Designing an antibody Fv against a Paenibacillus phage tail assembly protein

Target, the phage tail assembly protein (possibly one domain of it): MTEKKTTTPAEAENEGKHVLKFSKPFKFEDQEPITELVFDWDKVNGRKLIALSERLALNDMDSPIKAVNMKFQAAVCAEAAGVPFQLIEELPGGVFGRATAMAQSFLLGLE

Starting Fv, numbered sequentially along each chain: VH: QVQLLQSGAELVRPGASVTLSCKASGYTFTSYAMHWVKQTPVRGLDWIGAFYPSKDEQASNQKVKGRAILTADKSSSTAYMELRSLTSEDSAVYYCTRFDFDAGLAVWGTGTTVTVSS VL: DVLMTQTPLSLPVSLGGQASISCRSSQSVADTSGTSYLEWYLQKPGQSPKLLIYKVSNRASGVPDRFSGSGSGTDFTLKISRVETEDLGVYYCFQSTRLPFTFGGGTKLEIK

Structure prediction before any mutation:
């Protein structure tokens, strides 16, 4: 049985966003420790995806299959969460894996 | 920690070639492009070009087209710049620098002074 | 090529004073999504350049909050409050949005 989805104002605001909570605070450089990443996928439109791809090419990080490329997925995570790209690269491996999987689902239109 | 250690000073004659080296440590060498920057007192800092280790390719500033050959040895994490047909205008300090996605030229090498003298 | 023009070329300041350095580009340094990869570097005497500010206004790790960057489009500013002797050197703006990457001509910060 599938109920017709009725979106509340709060759920409408959160549609297209995902929260990745950490089990332990993560400290990046001299910033305050963070306990989560909030991915706002609405920040990442087609123009932004093209720009991220071009920027990655300047870093020798380009790939012909971008939706499954972990560097591209990491760049999408960083943009959506409003954090530096290197923060995503330095996440613990399990956290990085969950973050890039969420970006992959977004890139492939899976939800 | 990320480090870029450059080769020592070079004294060369006009018309010769020189090869400068830049040994990287503390990061995955093939995940980042290596850039080269020239510094003179008159012109300040000038971007020379970049080498892309995973593609084995370079991009160069048109100003040095054909004279700067950028390469790398992935097994030793070492980048190289060969400068050919040297003139006194090539007397400069040359830096290697790692290009970061957000920050541009975030990590700089120690610099190599090249003196071209007859 | 994107021409980067810095002013002033030399900037004498008093210790504890404020400094302001201008950088203007011959064309926008924003990419197609609106992100500007505009950086500021400091080269202290006898040292390699060091990143201070990236993407217009973000301080690199370890850079004191008395350094601030601002601007958009073609006009950018680096401000230094409460200048210290460790701030002396040559400041360069730089764009890394599009090849070829280009530096400004430099601004020498010196004590009066």
């Amino acid at each position: 049985m599938t109920e017709k989805k009725t979106t509340t104002p709060a759920e409408a605001e959160n549609e297209g966003k995902h929260v990745l909570k950490f089990s332990k605070p993560f400290k990046f450089e001299d910033q305050e420790p963070i306990t989560e990443l909030v991915f706002d996928w609405d920040k990442v439109n087609g123009r932004k995806l093209i720009a991220l791809s071009e920027r990655l090419a300047l870093n020798d990080m380009d790939s012909p299959i971008k939706a499954v490329n972990m560097k591209f997925q990491a760049a999408v995570c960083a943009e959506a969460a409003g954090v530096p790209f290197q923060l995503i690269e330095e996440l613990p491996g399990g956290v990085f894996g969950r973050a890039t999987a969420m970006a992959q689902s977004f890139l492939l239109g899976l939800e | 920690q990320v480090q870029l250690l450059q080769s020592g000073a070079e004294l060369v004659r006009p018309g010769a070639s020189v090869t400068l080296s830049c040994k990287a440590s503390g990061y995955t060498f093939t995940s980042y492009a290596m850039h080269w920057v020239k510094q003179t007192p008159v012109r300040g800092l000038d971007w020379i070009g970049a080498f892309y280790p995973s593609k084995d390719e370079q991009a160069s500033n048109q100003k040095v087209k054909g004279r700067a050959i950028l390469t790398a040895d992935k097994s030793s994490s070492t980048a190289y710049m060969e400068l050919r047909s040297l003139t006194s205008e090539d007397s400069a300090v040359y830096y290697c620098t790692r290009f970061d996605f957000d920050a541009g030229l975030a990590v700089w090498g120690t610099g190599t002074t090249v003196t071209v003298s007859s | 090529d994107v021409l980067m023009t810095q002013t002033p070329l030399s900037l004498p300041v008093s210790l504890g004073g404020q400094a302001s350095i201008s950088c203007r580009s011959s064309q926008s340094v924003a990419d197609t999504s609106g992100t500007s990869y505009l950086e500021w570097y400091l080269q202290k005497p006898g040292q390699s350049p060091k990143l201070l500010i990236y993407k217009v206004s973000n301080r690199a790790s370890g850079v004191p909050d008395r350094f601030s960057g601002s601007g958009s489009g073609t006009d950018f500013t680096l401000k230094i409050s409460r200048v210290e002797t460790e701030d002396l050197g040559v400041y360069y703006c730089f764009q890394s949005t599009r090849l070829p990457f280009t530096f400004g001509g430099g601004t020498k910060l010196e004590i009066k």

Nothing here is measured in a lab: the structures are predicted, and each effect is called from how a computer model rates the interface.

1. Q: Do heavy Phe99Glu and light Ser33Gly leave the Fv binding better or worse than the reference, for now the starting design? A: Worse, by prediction. In CDR-H3, Phe99 rests against target Arg55, Leu58 and Asn59, and its backbone hydrogen-bonds to Asn59. Glutamate trades all this for a salt bridge with Arg55. In CDR-L1, glycine keeps a backbone bond to target Lys48 but loses serine's packing. The new charge pair apparently cannot cover the losses, and neither change is kept.

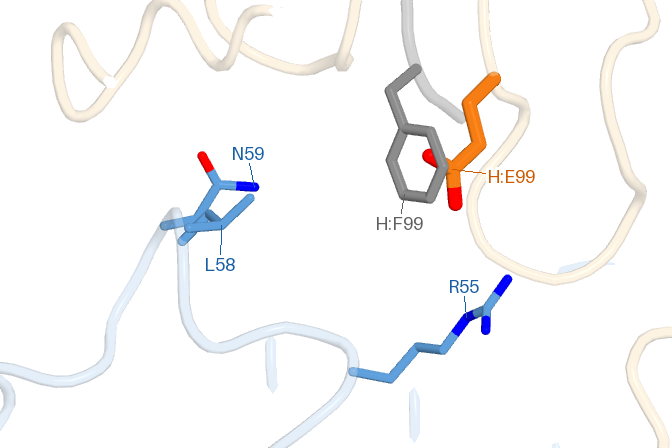
Heavy Phe99Glu beside target Arg55, Leu58 and Asn59, with the old side chain gray, the new one orange and target residues blue. The close-ups each come from a single predicted structure, whose polar contacts are dashed; some don't hold up in repeat predictions, and the text doesn't count them.

2. Q: Would you expect heavy Phe99Ser, light Ser33Thr and light Asn58Trp to help the Fv engage the target? A: Yes, they are predicted to help. Ser99 gives up the ring's packing but hydrogen-bonds to target Asn59, which also gains a backbone bond with heavy Ala33. Thr33 keeps the bond to target Lys48 and, one methyl group larger, also touches Arg47. In CDR-L2, where asparagine had no lasting contact, tryptophan covers target Val83 and Pro84, a nonpolar patch suited to a broad ring. The credit cannot be divided, but position 99 evidently does not need an aromatic. This variant becomes the reference.

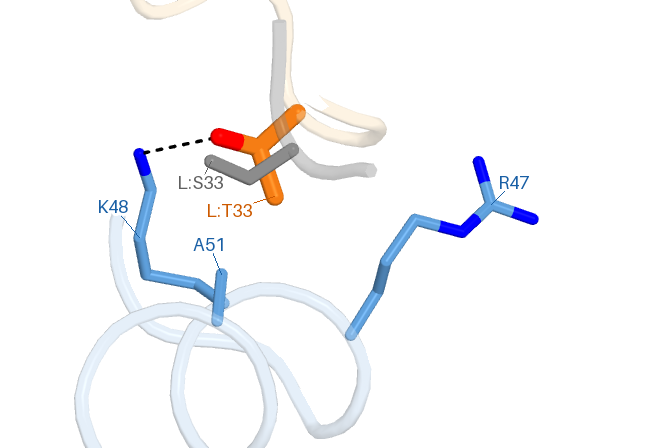
Light Ser33Thr with target Arg47, Lys48 and Ala51.

3. Q: What do light Tyr54Asn and light Ser96Tyr do to complex formation? A: It is predicted to be disfavoured. Framework Tyr54 only grazes target Pro84, and asparagine loses even that. In CDR-L3, Ser96 bonds to target Arg55 through both backbone and side chain. Tyrosine keeps the backbone bond, leans on Arg55 and reaches Asn59, but the side-chain bond to Arg55 goes, as does heavy Phe101's backbone bond to it. The ring may crowd the arginine. The reference stays.

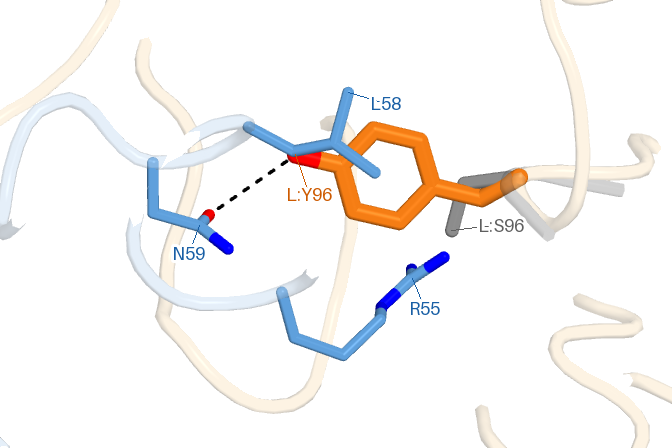
Light Ser96Tyr with target Arg55, Leu58 and Asn59.

4. Q: Do heavy Thr30His and light Thr32His hurt or help binding? A: Neither, the model suggests. Heavy position 30 merely brushes target Asp60 with either side chain. Light Thr32 lies against target Arg47, while histidine adds packing on Ile50 and Ala51 and hydrogen bonds to Arg47 and Glu54. These extra contacts bring no evident gain, and the variant is set aside.

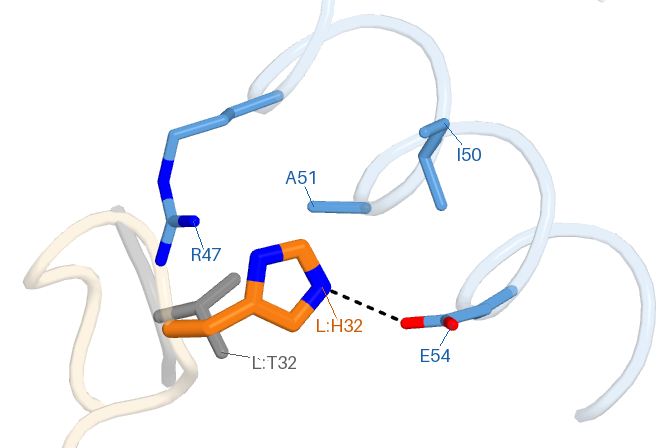
Light Thr32His with target Arg47, Ile50, Ala51 and Glu54.

5. Q: Could heavy Asp100Ser and light Thr32Ser weaken the interaction? A: Unlikely; its predicted strength stays similar. Asp100 in CDR-H3 sits near the like charge of target Glu89. Serine removes that pairing but only skims target Arg55 and Asn59. Light Ser32 meets Arg47 just as threonine does. Relieving a possible repulsion yields no net benefit here, so the reference stands.

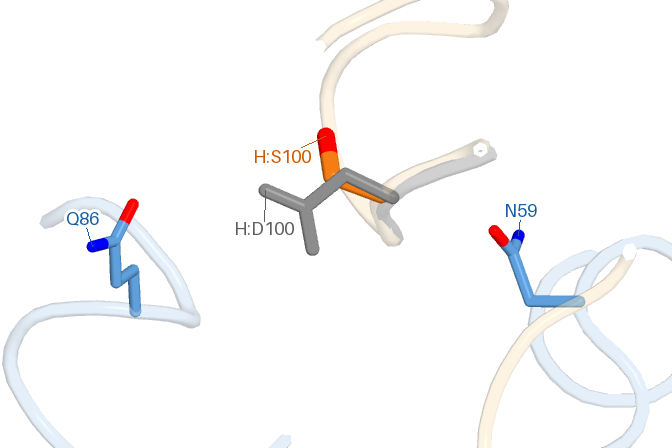
Heavy Asp100Ser with target Asn59 and Gln86.

6. Q: With heavy Ser31Leu and heavy Asp102Thr, is binding better or worse than in the reference? A: Far worse, as modelled. Ser31 in CDR-H1 hydrogen-bonds to target Lys71, which leucine's side chain cannot do, although heavy Tyr32 picks up a bond there. Asp102 in CDR-H3 bonds to the backbone of target Phe85; threonine instead packs against Phe85 and bonds to Gln86. The link from heavy Ala33 to target Asn59 disappears, as do heavy Lys55's bonds to target Ala57 and Asp62, suggesting that the heavy loops shift. Both changes are dropped.

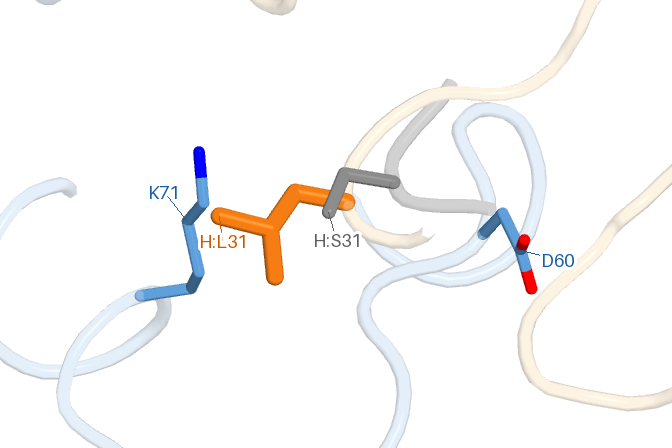
Heavy Ser31Leu with target Asp60 and Lys71.

7. Q: Should heavy Ala33Thr, heavy Gly104Tyr and light Thr32Ser help engagement? A: No, they are expected to hinder it. Ala33 nestles against target Asn59, bonded backbone to backbone, whereas threonine bonds to the Leu58 backbone instead. Replacing a glycine that scarcely meets the target, Tyr104 also bonds to Leu58 and packs against it, while light Leu99 loses that contact. Light Ser32 still touches target Arg47 and was tolerated in variant 5, so suspicion falls on the added heavy-chain bulk. The reference is unchanged.

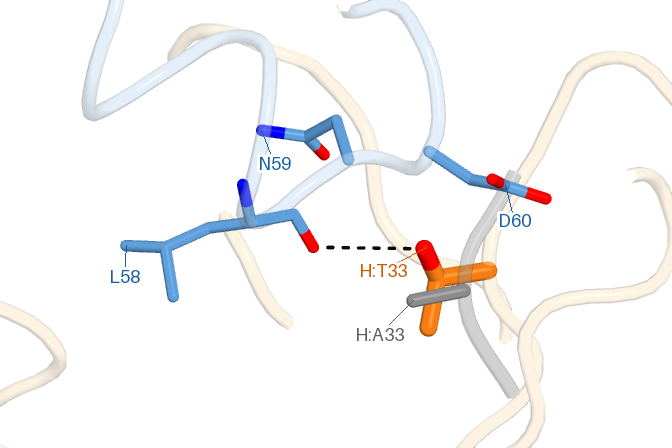
Heavy Ala33Thr with target Leu58, Asn59 and Asp60.

8. Q: How do heavy Ser54Asn, heavy Asp102Gly and light Asp31Phe affect complex formation? A: It is predicted to be strongly disfavoured. In the reference, Ser54 in CDR-H2 bonds to target Asp60, Asp102 holds the target Phe85 backbone, and light Asp31 lies at the edge of target Ala51. The model cannot place the variant reliably, so there are no new contacts to explain the fall. Nothing is carried forward.

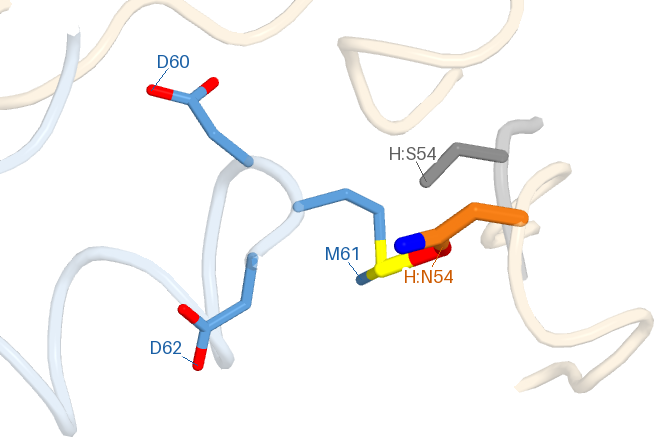
Heavy Ser54Asn with target Asp60, Met61 and Asp62.

9. Q: Is binding hurt or helped by light Asp31Phe and light Tyr37Glu? A: Badly hurt, by prediction. Asp31 hardly contacts the target, but Tyr37 in CDR-L1 lies against target Arg55. Glutamate could in principle pair with that arginine, yet no trustworthy binding geometry emerges. Losing the ring may be responsible, although Phe31 also appears in variant 8 and is equally suspect. We keep the reference.

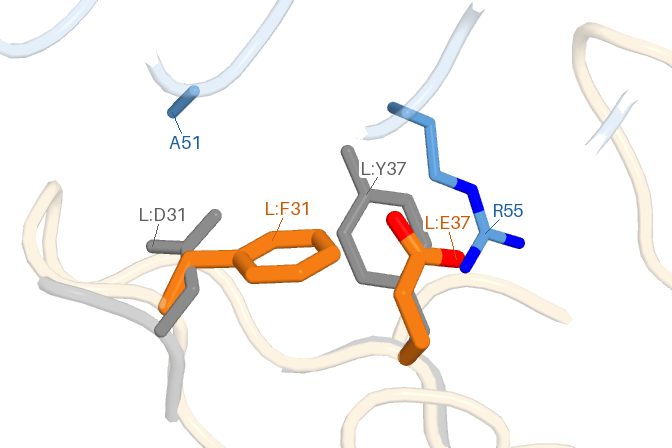
Light Asp31Phe and Tyr37Glu, laid onto the earlier design's pose, with target Ala51 and Arg55.

10. Q: Might heavy Ser54Asn and light Thr32Phe weaken the interaction? A: Probably not; the prediction is about level. Asn54 retains the backbone bond to target Asp60 but loses serine's side-chain bond. Phe32 extends from target Arg47 to Ile50 and Ala51, much as histidine did. Unless the two effects cancel, both positions are forgiving, which points to the other changes as the trouble in variant 8. The reference holds.

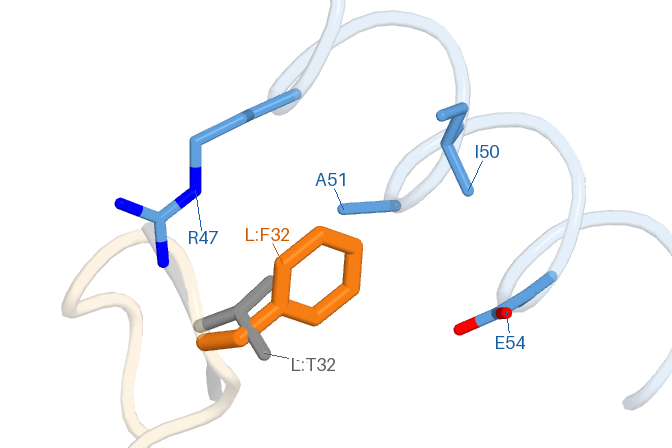
Light Thr32Phe with target Arg47, Ile50, Ala51 and Glu54.

11. Q: How does an Fv carrying heavy Gly104Arg, light Thr33Asn and light Ala60Gly compare with the reference? A: It is predicted to bind much worse. Arg104 bonds to target Asn59 but brings a positive charge close to target Arg55, which glycine only grazed, and heavy Ala33 loses its backbone bond to Asn59. Light Asn33 still touches target Lys48, without threonine's hydrogen bond or its contact with Arg47. Light position 60 skims target Glu29 either way. Repulsion and lost bonds plausibly add up, and the variant is discarded.

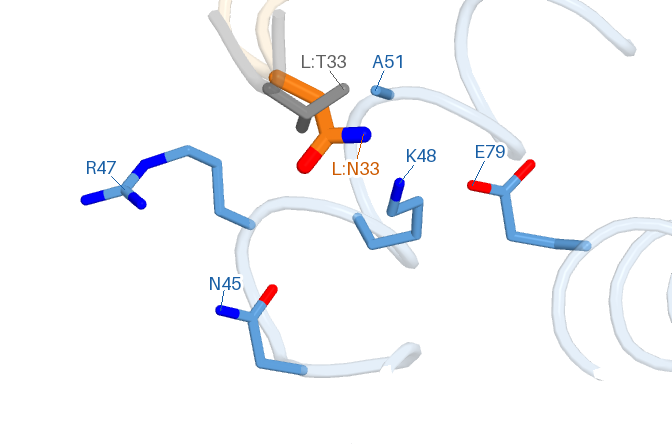
Light Thr33Asn with target Asn45, Arg47, Lys48, Ala51 and Glu79.

12. Q: Would you expect heavy Tyr52His, light Tyr37Glu and light Trp58His to aid engagement? A: No, they are predicted to hinder it severely. Three aromatic contacts are altered at once: heavy Tyr52 on target Leu58 and Asp60, light Tyr37 on Arg55, and light Trp58 on Val83 and Pro84. Every replacement is smaller and more polar. The modelled complex is too uncertain to assign blame, though Tyr37Glu recurs from variant 9. The reference remains.

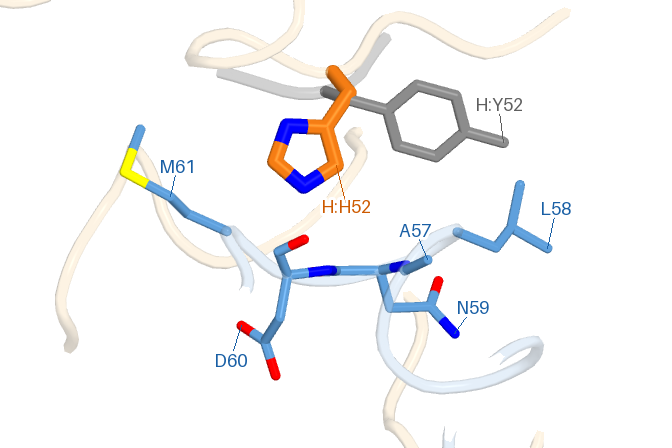
Heavy Tyr52His with target Ala57, Leu58, Asn59, Asp60 and Met61.

13. Q: What outcome do you predict for complex formation with heavy Tyr52Phe and heavy Pro53Lys? A: It is predicted to be favoured. In CDR-H2, Phe52 keeps a ring on target Leu58 but no longer packs on Asp60. Pro53 barely reaches Asp60, whereas lysine forms both a salt bridge and a backbone hydrogen bond with it; unlike proline, it has a backbone NH to offer. This seems to outweigh heavy Lys55 losing its bonds to target Ala57 and Asp62, although neither change is tested alone. The pair enters the new reference.

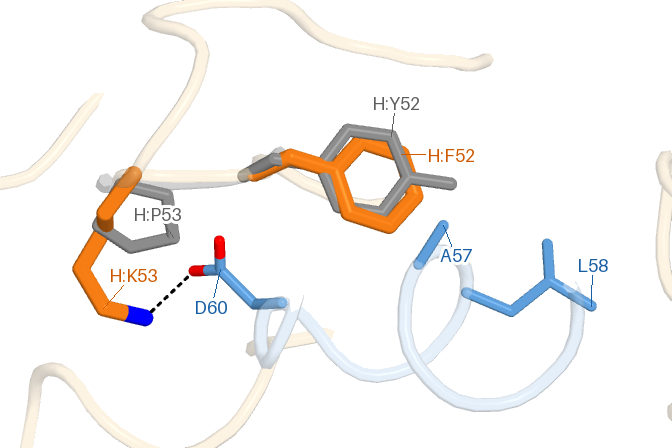
Heavy Tyr52Phe and Pro53Lys with target Ala57, Leu58 and Asp60.

14. Q: Do heavy Met34Ile, heavy Asp100Ser and heavy Leu105Val hurt or help binding? A: They help, according to the prediction. Positions 34 and 105 have no persistent target contact before or after. Ser100 again removes the like charge near target Glu89, but now its backbone bonds to Asn59. Heavy Tyr32 also gains a backbone bond and packing there, while heavy Ala33 loses its packing. Since Asp100Ser brought no gain in variant 5, the other two changes or the revised CDR-H2 may help seat the loops. This becomes the reference.

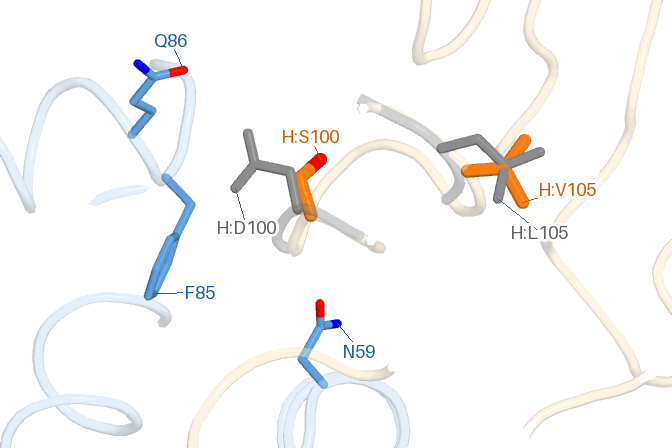
Heavy Asp100Ser and Leu105Val with target Asn59, Phe85 and Gln86.

15. Q: Could heavy Lys55Arg, heavy Asp102Glu and light Thr33Leu weaken the interaction? A: Yes, a large weakening is predicted. Heavy Arg55 bonds to the backbone of target Ala57, which lysine only brushes. Glu102 keeps the bond to target Phe85 and adds packing. Light Leu33 touches target Lys48 and Ala51 but gives up the Lys48 hydrogen bond and the Arg47 contact. Heavy Tyr32 also yields its hold on target Asn59 to heavy Ala33. These losses may contribute, but they do not clearly explain so large a drop. The changes are not kept.

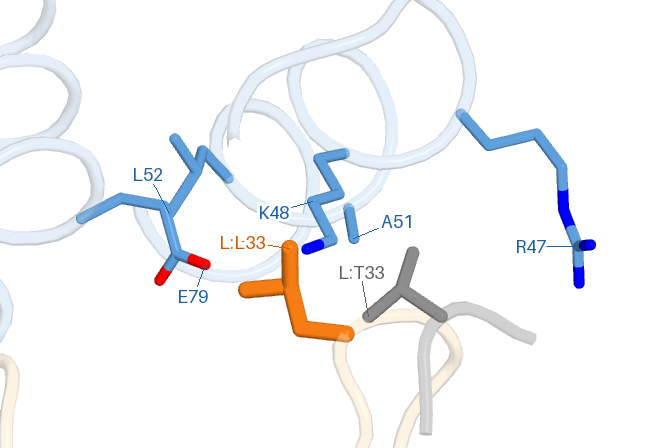
Light Thr33Leu with target Arg47, Lys48, Ala51, Leu52 and Glu79.

The best design is variant 14, predicted to bind far better than the start and modelled with a confident interface. It carries heavy Met34Ile, Tyr52Phe, Pro53Lys, Phe99Ser, Asp100Ser and Leu105Val, with light Ser33Thr and Asn58Trp.

Final Fv: VH: QVQLLQSGAELVRPGASVTLSCKASGYTFTSYAIHWVKQTPVRGLDWIGAFFKSKDEQASNQKVKGRAILTADKSSSTAYMELRSLTSEDSAVYYCTRSSFDAGVAVWGTGTTVTVSS VL: DVLMTQTPLSLPVSLGGQASISCRSSQSVADTTGTSYLEWYLQKPGQSPKLLIYKVSWRASGVPDRFSGSGSGTDFTLKISRVETEDLGVYYCFQSTRLPFTFGGGTKLEIK

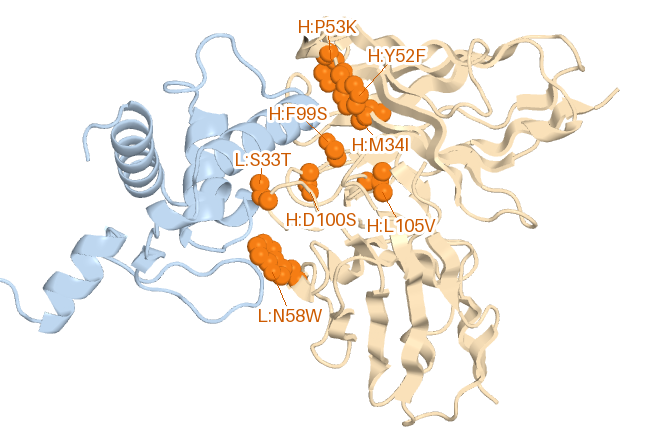
The whole final complex, target pale blue and Fv pale orange, with side chains that differ from the start as orange spheres.

What, then, does this target want? The predictions favour a close hold on its stretch from Arg55 to Asp60. Small serines at heavy 99 and 100, together with the heavy Tyr32 backbone, bond to Asn59, while heavy Lys53 and Ser54 engage Asp60. Light Tyr37 supplies a ring against Arg55, and light Ser96 supplies hydrogen bonds to it. Aromatics cover the nonpolar patches: heavy Phe52 on Leu58, light Trp58 on Val83 and Pro84, and heavy Phe101, never varied, among Leu52, Leu56, Ala75 and Phe85. Hydroxyl-bearing threonines at light 33 and 35 bond to Lys48, and heavy Asp102 holds the Phe85 backbone.

The predictions lean against bulk at heavy 33, heavy 104 or light 96, glutamate at heavy 99 or light 37, phenylalanine at light 31, and replacing heavy Asp102 or light Thr33, though each of these was tested only alongside other changes. Light 32 accepts varied side chains without evident gain, so extra contacts alone are no reason to expect better binding.